The target is the DnaD domain protein from Eubacteriales, possibly a single domain of it.

Target sequence: MYSKVIEFYLKKINSTASFSEVKLIDSYIDEMEEDLIIEAMNITIKNNKANTRYATRYIKAILDNWLNENITTLKQYRSKGGEQNARDEPTKRSFKKGYGTKI

Starting minibinder: MSFLQEIYKKFSPEEDKKFFEAYKEFIAVATDLDEKEKKTGNLSKEEREKLKKYASVLDDDSPESRKEIERIIREEFLPNQ

All structures and changes in binding described here are computed, and none has been measured.

What does glutamine in place of the binder's Asp61 do?

Result: Predicted affinity decreases. Asp61 sits in a loop and only grazes the target's Arg57, yet the variant cannot be placed reliably on the target. A negative charge near that arginine may be useful even without close contact. The starting design remains the template, the best design so far and the basis for the next mutation.

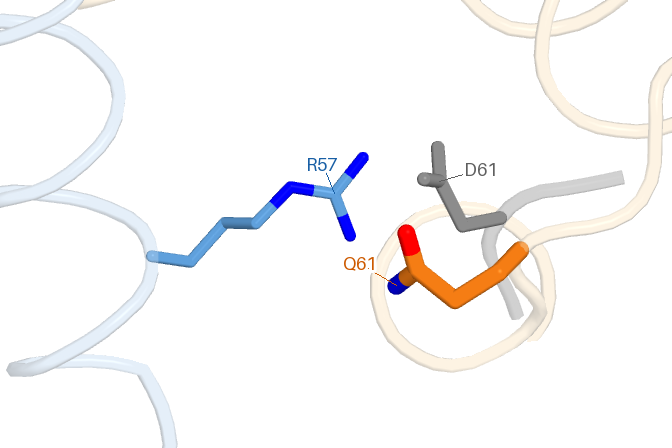
Glutamine (orange) in place of the binder's Asp61 (gray), with the target's Arg57 in blue. In every panel, a dashed line is a polar contact in that particular model; the text follows the consensus of the predictions, so the two can differ.

What about valine in place of Asp32, in the binder's second helix?

Result: This variant comes out behind in the prediction. Asp32 forms a salt bridge with the target's Lys49, which uncharged valine cannot do. That loss probably explains why no dependable binding arrangement emerges.

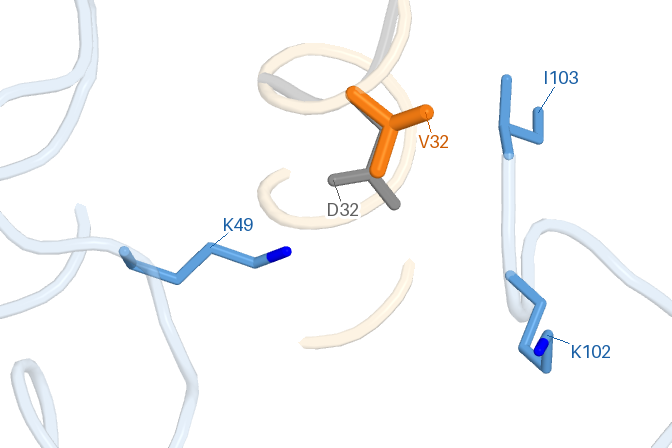
Valine in place of Asp32, with the target's Lys49, Lys102 and Ile103.

How does isoleucine in place of Val29, in the same helix, fare?

Result: The modelled interaction gets stronger. Neither residue keeps a lasting contact with the target, so the contacts do not explain the gain, though isoleucine generally suits a helix better than valine. Ile29 joins the template.

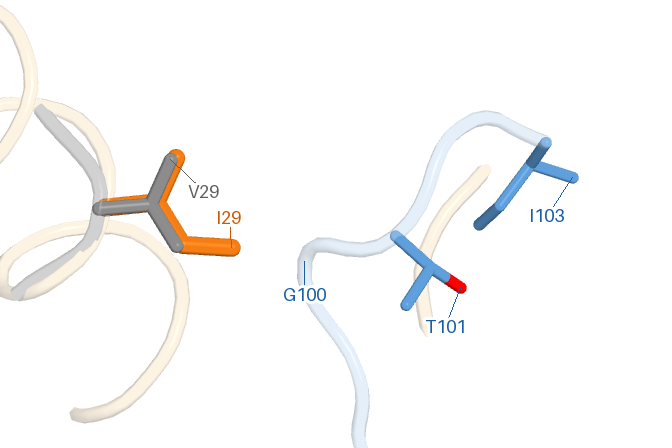
Isoleucine in place of Val29, with the target's Gly100, Thr101 and Ile103.

What happens with glutamate in place of Asp59, in the binder's third helix?

Result: Predicted affinity is about unchanged. Asp59 forms a salt bridge with the target's Arg53, and both packs against and hydrogen-bonds to its Tyr54. The longer glutamate keeps only the hydrogen bond, which suggests that an acid able to reach Tyr54 is enough. The template retains Asp59.

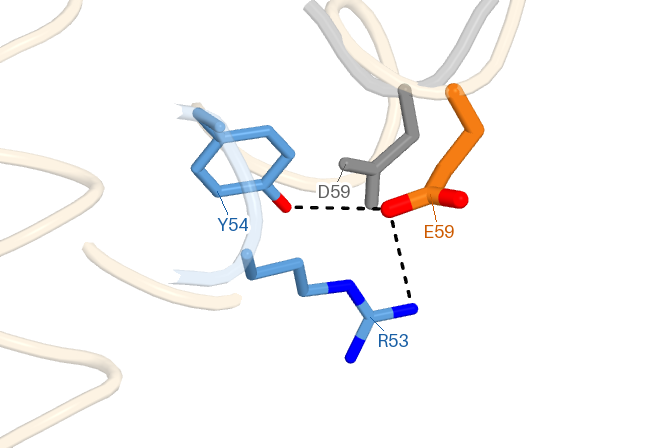
Glutamate in place of Asp59, with the target's Arg53 and Tyr54.

What is the effect of tyrosine in place of Glu25, in the binder's second helix?

Result: The modelled interaction gets weaker. Glu25 has no regular partner on the target, whereas the tyrosine lies against the target's Lys92 and Phe95. However, the binder shifts, and its Asp59 stops packing against the target's Tyr54. The new contacts seem not to repay that disturbance, and Glu25 stays.

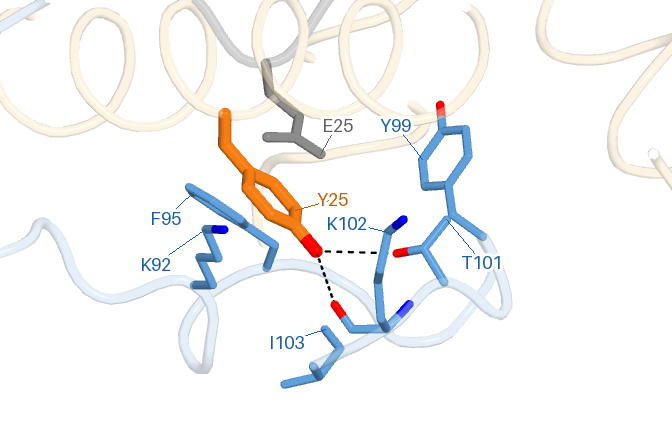
Tyrosine in place of Glu25, with target residues including Lys92 and Phe95.

How does the binder respond to serine in place of Asp16, in its second helix?

Result: Predicted affinity increases greatly. Asp16 brushes the target's Asn68, while serine makes no sustained contact. Elsewhere, the binder's Ser2 goes from resting against the target's Asp64 to hydrogen-bonding with it. Removing a negative charge might ease repulsion from acidic target residues, but the contacts alone hardly account for so large a gain. The template now carries Ser16 and Ile29.

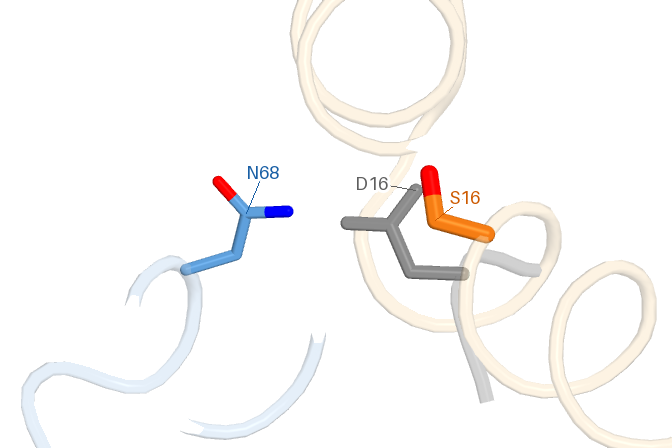
Serine in place of Asp16, with the target's Asn68.

What does glutamate in place of Leu58 do in the binder's third helix?

Result: The variant falls far behind in the prediction. Leu58 nestles against the target's Tyr54 and Arg57 and makes a backbone hydrogen bond to that arginine. With glutamate, no convincing complex forms. Although an acid could pair with arginine, this spot appears to need nonpolar packing.

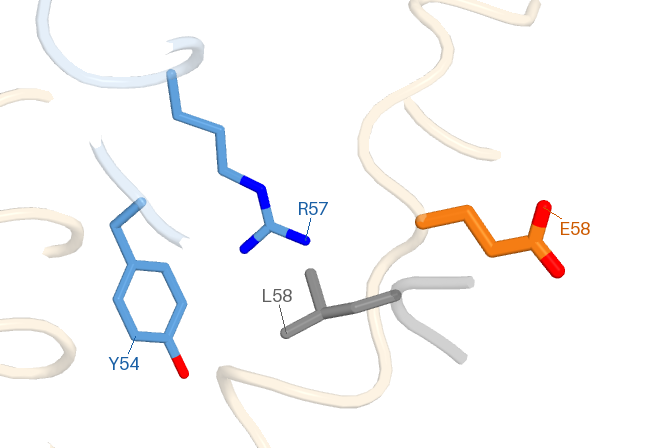
Glutamate in place of Leu58, with the target's Tyr54 and Arg57.

And alanine in place of the binder's Leu58?

Result: Predicted affinity decreases sharply, and the binder's placement becomes uncertain. Alanine is nonpolar and offers the same backbone, but its methyl group is probably too small to cover the target's Tyr54 and Arg57 as leucine does.

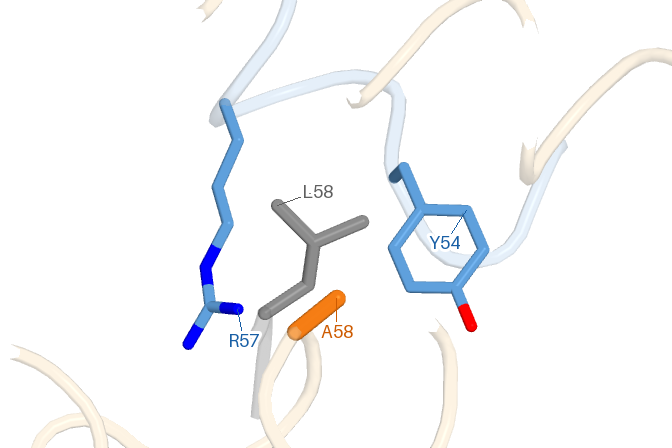
Alanine in place of Leu58, with the target's Tyr54 and Arg57.

What follows from valine in place of Ile27, in the binder's second helix?

Result: The modelled interaction gets much weaker. Like isoleucine, valine sits against the target's Arg57 and Tyr58, but the binder moves. Its Ser2 and Tyr8 lose hydrogen bonds to the target's Asp64 and Asn65, and its Leu4 leaves the target's Ala61 for Leu67. A new salt bridge from binder Lys17 to target Glu69, and new packing of binder Phe20 against target Asp64, do not compensate. Isoleucine's extra carbon may help seat the whole helix.

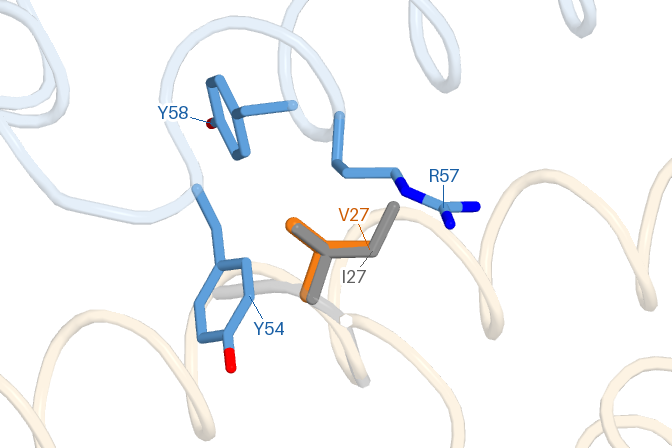
Valine in place of Ile27, with the target's Tyr54, Arg57 and Tyr58.

What about lysine in place of Glu35, further along that binder helix?

Result: There is a large decrease in predicted affinity. Glu35 leans on the target's Thr52, and the lysine variant finds no well-defined position. The reversed charge may be repelled by the target's Lys49 and Arg53.

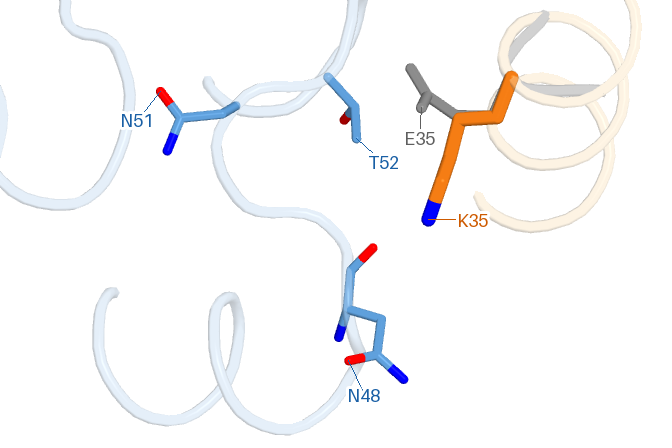
Lysine in place of Glu35, with the target's Asn48, Asn51 and Thr52.

How does threonine in place of the binder's Asp59 compare with the template?

Result: In the prediction it comes out far behind. The binder shifts, and aspartate's contacts with the target's Arg53 and Tyr54 give way to a faint touch on its Arg57. Since glutamate is tolerated here, the likely cost is losing the negative charge, the hydrogen bond to Tyr54, or both.

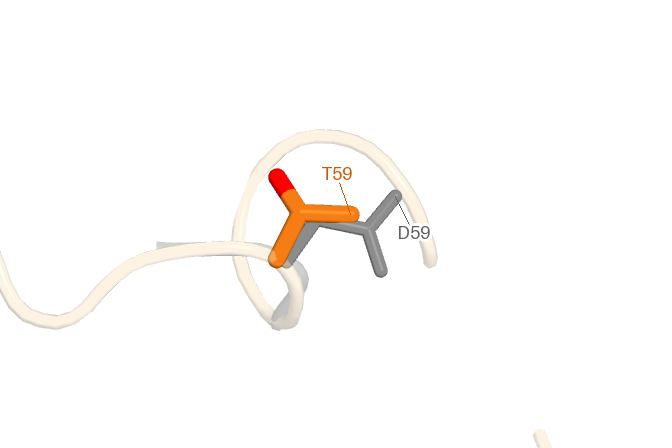
Threonine in place of Asp59, with no target residue near enough to be drawn.

What happens with asparagine in place of Lys24, in the binder's second helix?

Result: The modelled interaction becomes far weaker. Lys24 lies against the target's Tyr58, whereas asparagine only skims that residue, Ala61 and Ile62. Lysine's long hydrocarbon stem probably supplies a packing surface that a short amide lacks.

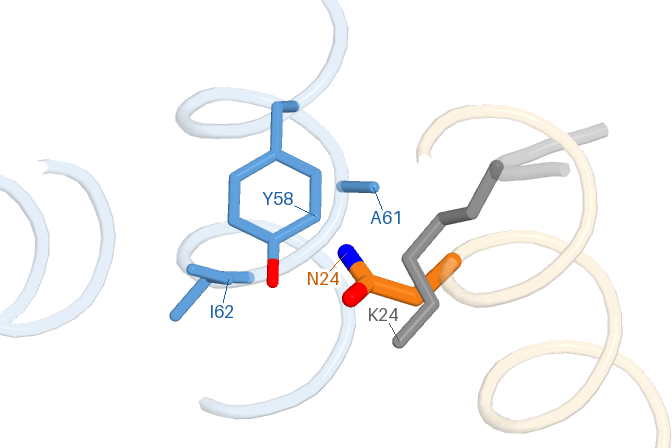
Asparagine in place of Lys24, with the target's Tyr58, Ala61 and Ile62.

What does histidine in place of the binder's Glu35 do?

Result: Predicted affinity decreases steeply. Glutamate rests on the target's Thr52, but with histidine the complex cannot be modelled with confidence. Histidine is mostly neutral, so the loss of the acid, more than an added positive charge, may be what it shares with lysine here.

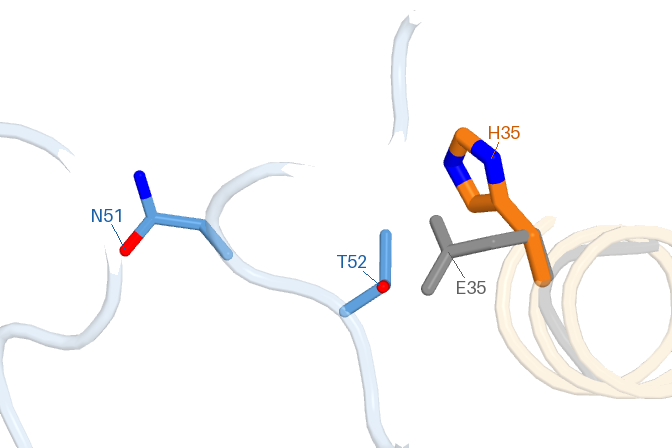
Histidine in place of Glu35, with the target's Asn51 and Thr52.

What about methionine in place of Ile69, in the binder's fourth helix?

Result: This variant comes out ahead in the prediction. Both side chains only just reach the target's Arg57, and the binder's Ser2 loses its hydrogen bond to the target's Asp64, so the contacts leave the gain unexplained. Flexible methionine may fit better among the binder's helices. Met69 joins Ser16 and Ile29 in the template.

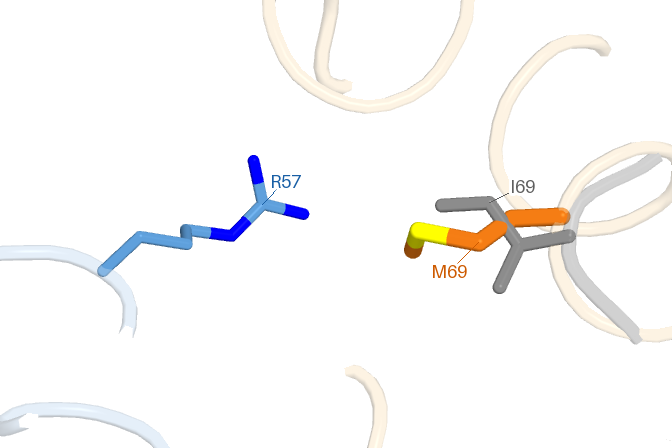
Methionine in place of Ile69, with the target's Arg57.

How does glutamate in place of Leu33, in the binder's second helix, fare?

Result: The modelled interaction gets much weaker. Leu33 has no persistent target contact, yet the variant lacks a trustworthy fit. The leucine may support the binder's own fold, where a charge would be costly to bury.

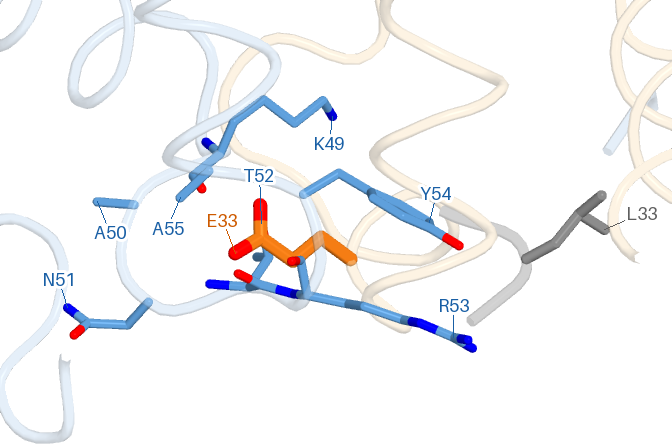
Glutamate in place of Leu33, with the target's stretch from Lys49 to Ala55.

What is the effect of tryptophan in place of the binder's Leu58?

Result: Predicted affinity decreases greatly. Leucine's fit against the target's Tyr54 and Arg57 gives way to an uncertain arrangement, perhaps because tryptophan is too bulky. Together with glutamate and alanine, this suggests that the site selects for size and shape as well as nonpolar character.

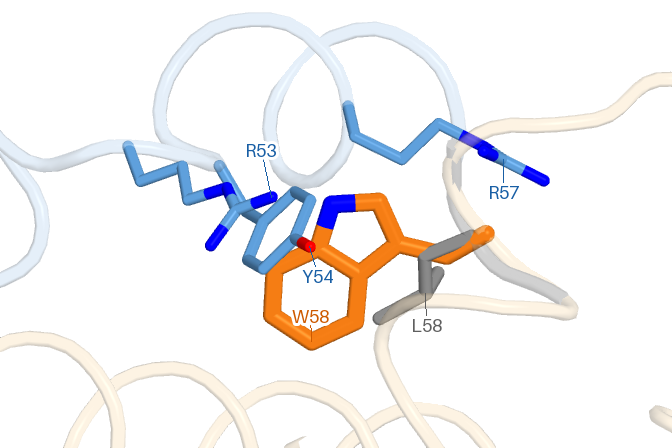
Tryptophan in place of Leu58, with the target's Arg53, Tyr54 and Arg57.

The best design overall has serine in place of Asp16, isoleucine in place of Val29 and methionine in place of Ile69. It comes out far ahead of the starting design in the prediction, and its interface is modelled with confidence.

Final sequence: MSFLQEIYKKFSPEESKKFFEAYKEFIAIATDLDEKEKKTGNLSKEEREKLKKYASVLDDDSPESRKEMERIIREEFLPNQ

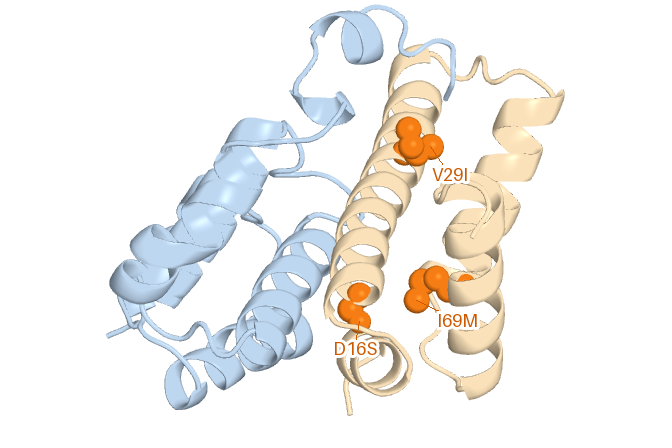
The whole final complex, with the target in pale blue, the binder in pale orange and the side chains that differ from the start as orange spheres.

What does this target want from a binder?

The predictions favor closely fitted packing against the target's Tyr54, Arg57 and Tyr58. On the binder, that means leucine at 58, isoleucine at 27 and a long side chain such as lysine at 24. The binder's Leu4, Tyr8, Phe20 and Tyr23 extend the interface along the target helix from Arg57 to Asn68, though no variant tests them.

Around the target's Lys49, Thr52, Arg53 and Tyr54, the predictions favor acidic binder residues: Asp32, Glu35, and aspartate or glutamate at 59. The binder's untested Asp34 adds a salt bridge to the target's Arg53.

The mutations to avoid are those that remove these acids, shorten the packing side chains, put a charge or a bulky ring at 58, put an acid at 33, or add contacts while displacing the binder. The predicted gains come from Ser16, Ile29 and Met69, which touch the target little or not at all and leave the central contacts intact.